# Tuning a minibinder against MraZ

The binder covers a patch of strands, loops and a little helix on the transcriptional regulator MraZ from Sphingomonadales. This surface mixes nonpolar side chains with lysines, arginines and aspartates. All structures and binding effects described here are model predictions, so experiments could tell a different story.

Target sequence: MADRELFEGFALQAVDQKGRVAIPADLRAAAERNSDIRQIVVGLHPFDPCLSAHDLSWSKEKYERLDRKEQQAADRGEDADPRAKRRAFGQVEKAPFDDSGRFVIPPFFRMKAGIQKWALFYGSGETFDIWAPERLMGDPDADPTLREICEYLCQAKGVTL

Starting binder sequence: GLEEILLLKRILKKLKKKYHKAVNLFFKIRDELSEAYESPEVTDEEIAAIQQRLRAAQVKYEALFNQWEYNKNRLDAAEAEYAAENQ

Folding the sequences together gives this model.
């Protein structure tokens, strides 16, 4: 049985003026253990106004899970949500990362997520999220604990949003 | 068979190492370009030369990724065939 490393934990990372950012060490280690290649897939999160990312090896399992959901809907006489696969496979970009974990946030996704000088990374199990702290702090629907984590990290690094 | 599977695994291991090295070089050249833009003494011709090296480095790691992906698909197919023959 192939066991995946889960993406766990959180960190605040500096984004340079060209959109480069380092994947936090624990998340990078999980990505490298899950995949034989240093590449991540970056897309929009389906529910929150942030990015969702994962290692390359997750793409096949992601497809199989969505395919099972479509079959389950068909078994109940329901239509599948066509937006799910479009988001998962069409609205993504692959980005390589180096041995320190640096990658370039694809410009379209950086703009859509509002990422400026800082990016909050947050592990979600099979995937991890990438937030603009400004967007997170301004979102009335955001998880209150995640806002507290963001404030904590900003204070620890002396960051003023 | 099994011999093909082992060969493909060796090929993929070598391609992975080359790809990682090529990606590291790409990011090193990006650092050089950033430093060049911040230096008033660097000429437009020197900047263009760095940009050309950056494009070449990107083409190289993309080509290595494509080779890795091609052989990964072959490995997956060979493993599926082997599993089907031994069920």
């Amino acid at each position: 049985m192939a066991d995946r490393e889960l993406f766990e934990g959180f960190a605040l990372q500096a984004v340079d003026q060209k959109g480069r950012v380092a994947i936090p060490a624990d998340l990078r280690a999980a990505a490298e253990r899950n995949s034989d290649i240093r590449q991540i897939v970056v897309g929009l999160h389906p529910f929150d106004p942030c990015l969702s990312a994962h290692d390359l090896s997750w793409s096949k399992e992601k497809y199989e899970r969505l395919d099972r959901k479509e079959q389950q809907a068909a078994d109940r006489g329901e239509d599948a949500d066509p937006r799910a696969k479009r988001r998962a496979f069409g609205q993504v970009e692959k980005a390589p990362f180096d041995d320190s974990g640096r990658f370039v946030i694809p410009p379209f996704f950086r703009m859509k997520a509002g990422i400026q000088k800082w990016a909050l990374f947050y592990g979600s199990g099979e995937t991890f999220d990438i937030w603009a702290p400004e967007r997170l702090m301004g979102d009335p629907d955001a998880d209150p604990t995640l806002r507290e984590i963001c404030e904590y990290l900003c204070q620890a690094k002396g960051v003023t949003l | 068979g099994l011999e093909e599977i082992l060969l493909l695994k060796r090929i993929l291991k070598k391609l992975k190492k080359k790809y990682h090295k090529a990606v590291n070089l790409f990011f090193k050249i990006r650092d050089e370009l950033s430093e060049a833009y911040e230096s008033p003494e660097v000429t437009d011709e020197e900047i263009a030369a760095i940009q050309q090296r950056l494009r070449a480095a990107q083409v190289k790691y993309e080509a290595l990724f494509n080779q890795w992906e091609y052989n990964k698909n072959r490995l997956d197919a060979a493993e599926a065939e082997y599993a089907a023959e031994n069920q």

The 87-residue binder meets MraZ with two helices. Helix 1 runs from the target loop at D36, I37 and R38, past P96 to D99, and on to R20 and R102. Helix 2 touches target I37, Q39, L56, K94 and P96. Each mutant is built on, and compared with, the best design so far, called the template. Mutations always refer to the binder.

## 1. How does K16G + V23L compare with the start?

Predicted affinity is far lower, and the start remains the template. Both sites lie on helix 1. Glycine gives up the lysine's contact with target D36, while leucine keeps target P96 but loses D98. A few contacts form elsewhere, but binder Y19 and N24 lose their hydrogen bonds to target R38 and D99. Glycine may loosen the helix, or the longer leucine may displace it.

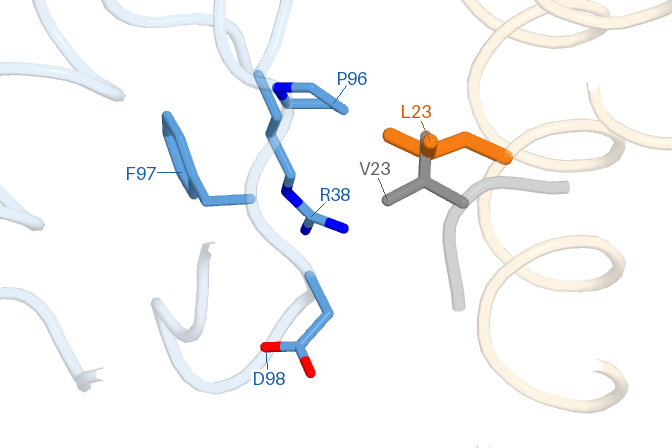
V23L beside target R38, P96, F97 and D98, with the old side chain in gray, the new one in orange and target residues in blue. These views use one predicted model apiece and draw its polar contacts as dashes; the text goes by what most predictions agree on, which may be fewer bonds.

## 2. What does Y19F do?

Predicted affinity rises, and this mutant becomes the template. The tyrosine rests on target I37 and hydrogen bonds to the backbone of R38. Phenylalanine gives up that bond and lies against target I37, Q39 and P96. Since only a hydroxyl is removed, the site seems to reward nonpolar packing more than a polar contact.

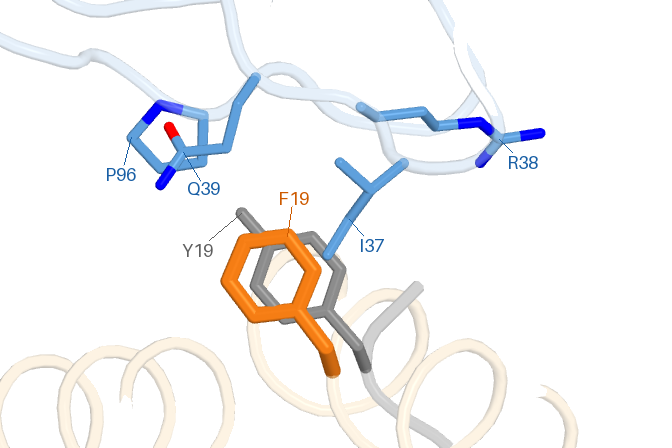
Y19F with target I37, R38, Q39 and P96.

## 3. What happens with F27H + Y37E?

The modelled interface improves, and both mutations are carried forward. Histidine keeps much of the phenylalanine's packing, against target R20, D98, R102 and F103, and adds hydrogen bonds to R20 and the backbone of R102. Farther along helix 1, glutamate replaces a tyrosine with no lasting contact and forms a salt bridge with target K18. Both changes plausibly suit this charged region, but their contributions cannot be separated.

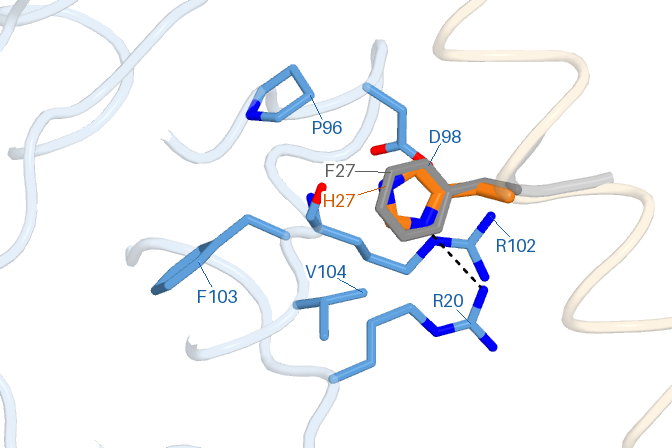
F27H among target R20, D98, R102 and F103.

## 4. How does F19W fare?

It underperforms badly in silico, so F19 stays. Tryptophan touches target I37 and P96, as the template's phenylalanine does, and also reaches Q39. Next door, however, binder H20 loses its hydrogen bond to the backbone of target R38. The larger ring may keep this part of the helix from settling against the loop.

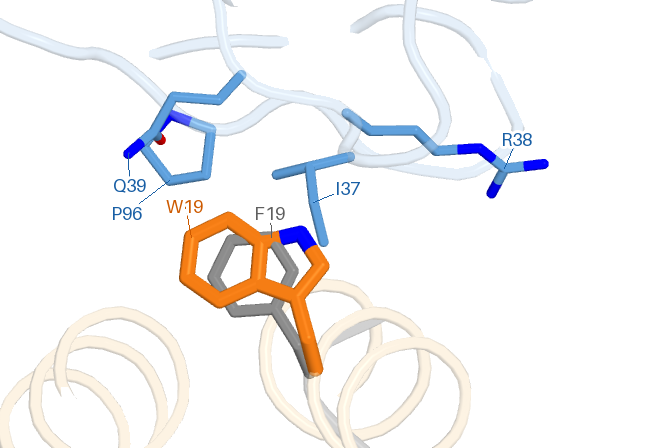
F19W beside target I37, R38, Q39 and P96.

## 5. What follows from V23Y + Y61V + W68Y?

Predicted binding is much weaker, and the template is unchanged. In the template, V23 sits against target P96, F97 and D98, while on helix 2, Y61 touches target P96 and W68 covers I37 and L56. The mutant cannot be placed reliably on MraZ, so its contacts are unknown. Crowding by tyrosine at position 23 is one possible cause.

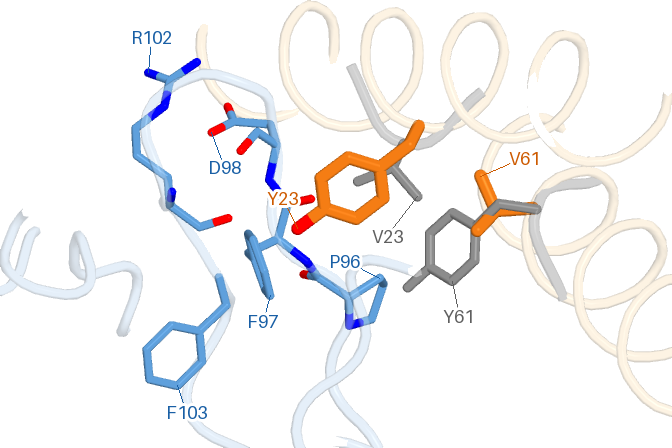
V23Y and Y61V overlaid on the template's pose, near target P96, F97 and D98.

## 6. What is the effect of F19Y + N24L + H27N?

Predicted affinity falls steeply, and the mutant is set aside. Tyrosine gains hydrogen bonds to target R38 and Q39 but leaves P96. Leucine cannot replace the hydrogen bonds from binder N24 to target D99. Asparagine at 27 bonds to target D98 and keeps a backbone bond to R20, but lacks the histidine's packing. Any of these losses could contribute.

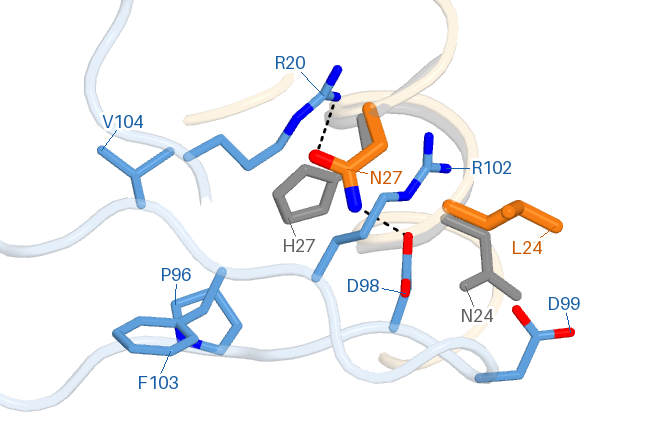
H27N and N24L with target R20, D98, D99 and R102.

## 7. Where does H20L + E37L + Y61L rank?

It falls far below the template in predicted affinity and is dropped. The leucines remove the groups through which binder H20 can bond to the backbone of target R38 and binder E37 pairs with target K18, along with the ring that Y61 lays on target P96. No dependable binding arrangement emerges, so blaming the lost polar contacts is only an inference.

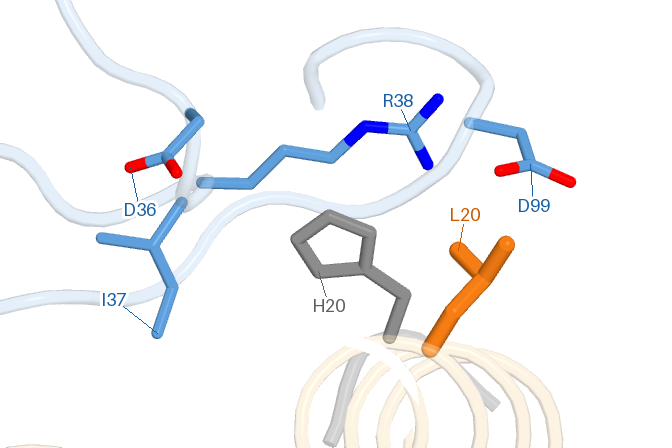
H20L overlaid on the template's pose, with target D36, I37, R38 and D99.

## 8. What does F19L + F26W + D31E change?

The modelled interface deteriorates sharply, so the template stands. Leucine only grazes target I37, and position 26 trades target V104 for P96. Glutamate keeps the aspartate's charge yet loses its salt bridges to target R20 and R102, which suggests that reach matters as well as charge. Binder H20 and H27 also lose hydrogen bonds, to target R38 and R20, and new bonds elsewhere apparently do not compensate.

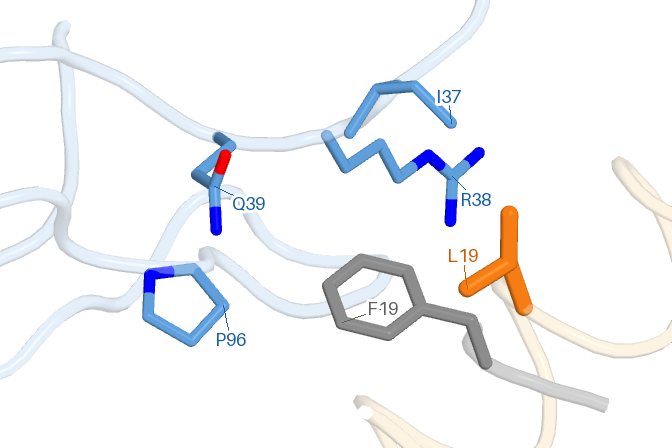
F19L near target I37, R38, Q39 and P96.

## 9. How does H27N + R30S + R55A perform?

It outperforms the template in silico and takes its place. Asparagine packs less widely than histidine but hydrogen bonds to target R20 and D98. Serine replaces an arginine lying against target R20 and V104 and bonds to R20, probably easing repulsion between positive charges. Binder L33 gains contact with target K18, while position 55 on helix 2 has no persistent contact before or after. H27N also appears in mutant 6, so the accompanying mutations evidently matter.

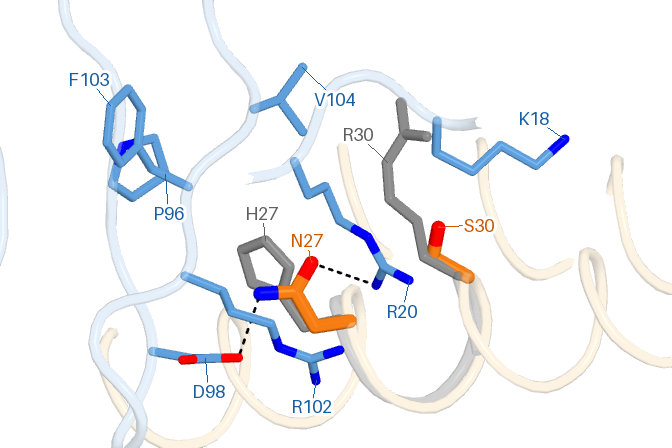
H27N and R30S with target K18, R20, D98 and V104.

## 10. What comes of L6K + R10K + S34D?

Predicted affinity is about the same, and the template is retained. Positions 6 and 10 make no lasting target contact in either form. Where serine only brushes target K18 and R20, aspartate forms salt bridges with them, but it also comes close to target D16. Attraction and repulsion may roughly cancel.

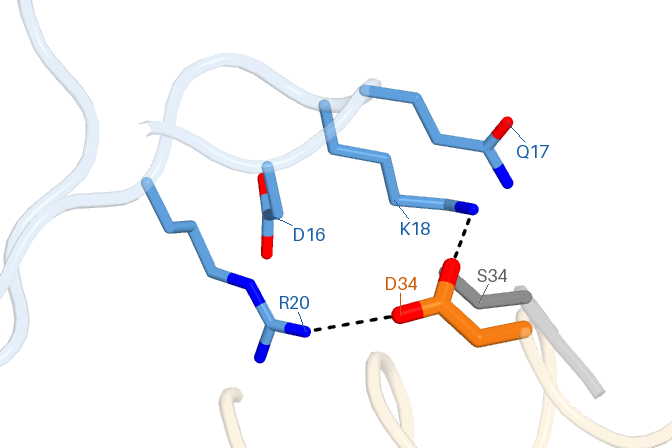
S34D beside target D16, Q17, K18 and R20.

## 11. How does the binder respond to F19Y + V23S + E38Q?

Its predicted binding is far weaker, and none of the mutations is kept. Tyrosine retains the packing at 19 and adds a hydrogen bond to target Q39, while position 38 still just skims target Q17. Serine touches target P96 but loses valine's contacts with F97 and D98, making it a plausible culprit. Binder N24 also stops packing against target D99, and S30 loses its bond to target R20.

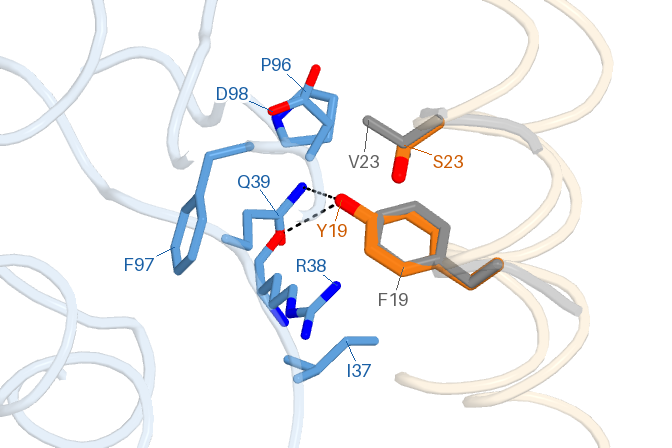
F19Y and V23S with target I37, Q39, P96, F97 and D98.

## 12. What happens with N24H + S30Q + S34W?

Predicted affinity falls, so the template carries on. Histidine loses the asparagine's hydrogen bonds to target D99, and glutamine exchanges serine's bond to target R20 for contact with K18. Tryptophan reaches target D16 and Q17 and bonds to the latter, but binder V23 and N27 lose packing on target F97 and D98. New contacts at the edge seem not to repay losses at the centre.

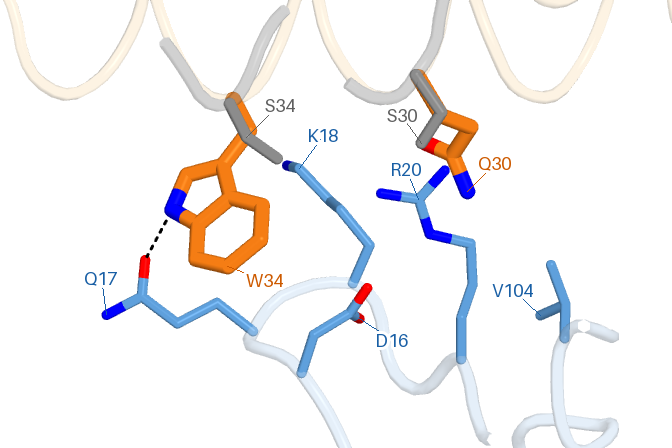
S34W and S30Q near target D16, Q17, K18 and R20.

## 13. How does F19Y + L33K fare?

This pair underperforms in silico and is not adopted. Tyrosine holds on to target I37 but loses P96. Lysine replaces a leucine resting against target K18, putting like charges close together. The result agrees with the earlier preference for phenylalanine at 19, although repulsion could also account for it.

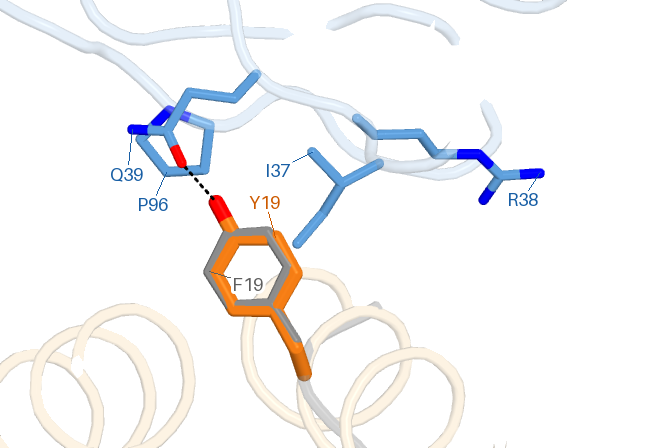
F19Y beside target I37, R38, Q39 and P96.

## 14. What is the effect of S30M + D31L?

Predicted affinity is much lower, leaving the template in place. Binder S30 normally hydrogen bonds to target R20, and D31 forms salt bridges with R20 and R102. The mutant's position on MraZ is uncertain, but neither methionine nor leucine offers a comparable partner for an arginine, which is a likely reason for the loss.

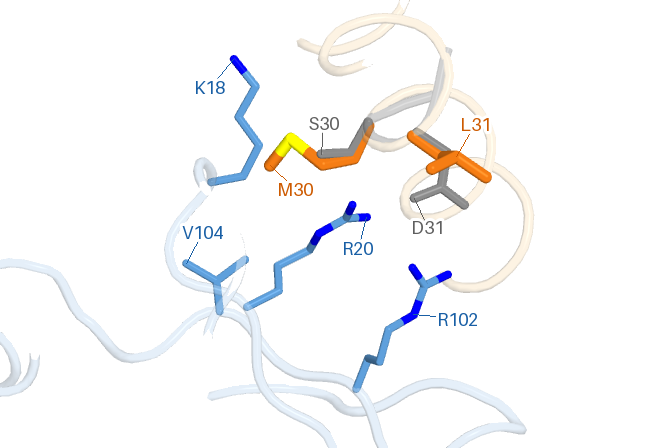
S30M and D31L overlaid on the template's pose, with target K18, R20, R102 and V104.

## 15. What does F19W + E38P do?

The modelled interface deteriorates severely, and both mutations are discarded. As in mutant 4, tryptophan adds contact with target Q39 while binder H20 loses its bond to the backbone of target R38. Proline removes a faint contact with target Q17 and may distort helix 1, though F19W alone is already enough for a large predicted loss in that earlier mutant.

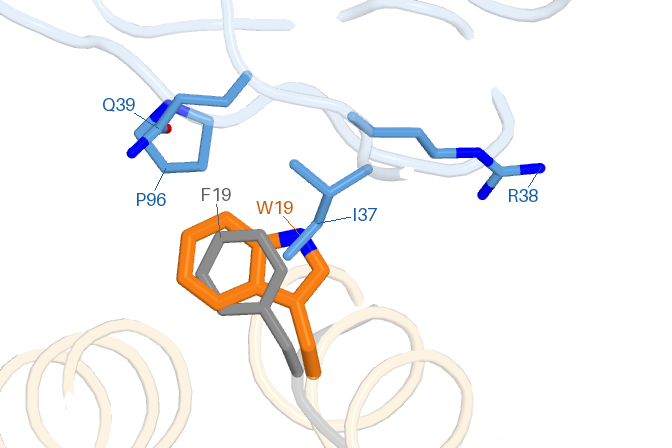
F19W with target I37, R38, Q39 and P96.

## 16. Where does Y61W + E69Q rank?

Predicted binding is essentially unchanged, and the template stays. On helix 2, tryptophan lies against target P96 as tyrosine does. Glutamine gives up the salt bridge to target K94 and only grazes L56. Either both positions are tolerant, or a gain at one hides a loss at the other.

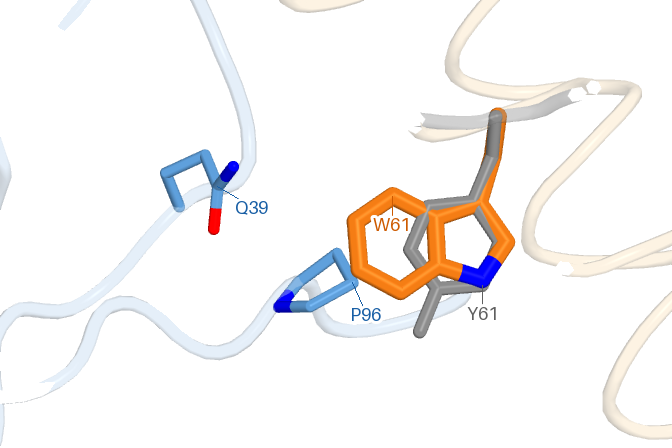
Y61W beside target Q39 and P96.

## 17. How does V23W perform?

Predicted affinity falls sharply, so valine is kept. It fits against target P96, F97 and D98, whereas the tryptophan mutant yields no trustworthy placement. With no other mutation present, the loss belongs to position 23, most likely because the large ring has no room there.

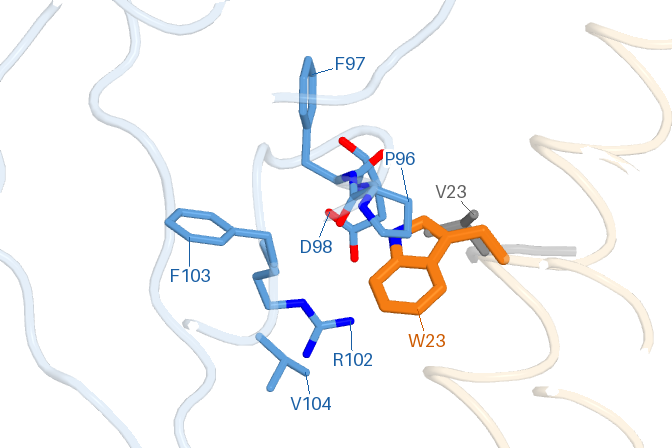
V23W overlaid on the template's pose, near target P96, F97 and D98.

## What does MraZ want from a binder?

The best design overall is mutant 9, whose predicted affinity is far higher than that of the start. It differs from the start by Y19F + F27N + R30S + Y37E + R55A, and its interface is modelled with confidence.

Final binder sequence: GLEEILLLKRILKKLKKKFHKAVNLFNKISDELSEAEESPEVTDEEIAAIQQRLAAAQVKYEALFNQWEYNKNRLDAAEAEYAAENQ

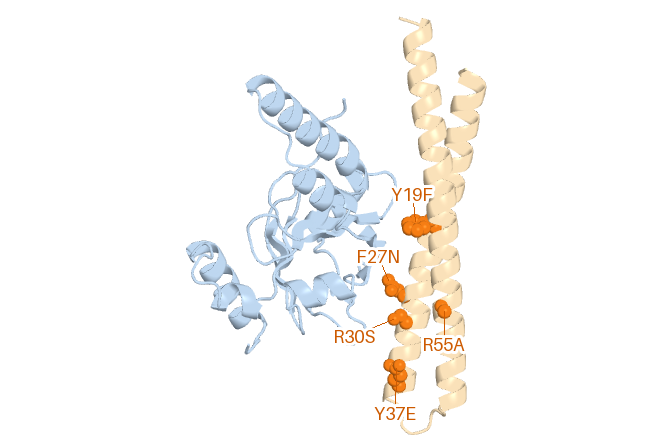
The whole final complex, with the target in pale blue, the binder in pale orange and side chains that differ from the start as orange spheres.

Around target I37 and P96, the predictions favor nonpolar side chains of closely matched size. Phenylalanine beats both tyrosine and tryptophan at binder position 19. Valine suits position 23, where tryptophan alone is costly, and leucine, tyrosine and serine appear only in much poorer combinations. On helix 2, Y61, F65 and W68 extend the aromatic cover, although none is tested alone.

Across the charged surface, the predictions favor polar partners. Binder H20 bonds to the backbone of target R38, and binder N24 to target D99. The compact N27, S30 and D31 gather around target R20, with N27 also reaching target D98 and D31 reaching R102. Binder L33 and E37 meet target K18 through packing and a salt bridge. These preferences come from combined mutations, so each is less certain individually.

The modelled results argue against oversized rings at 19 and 23, nonpolar replacements for the polar partners, and positive charges beside target K18 and R20.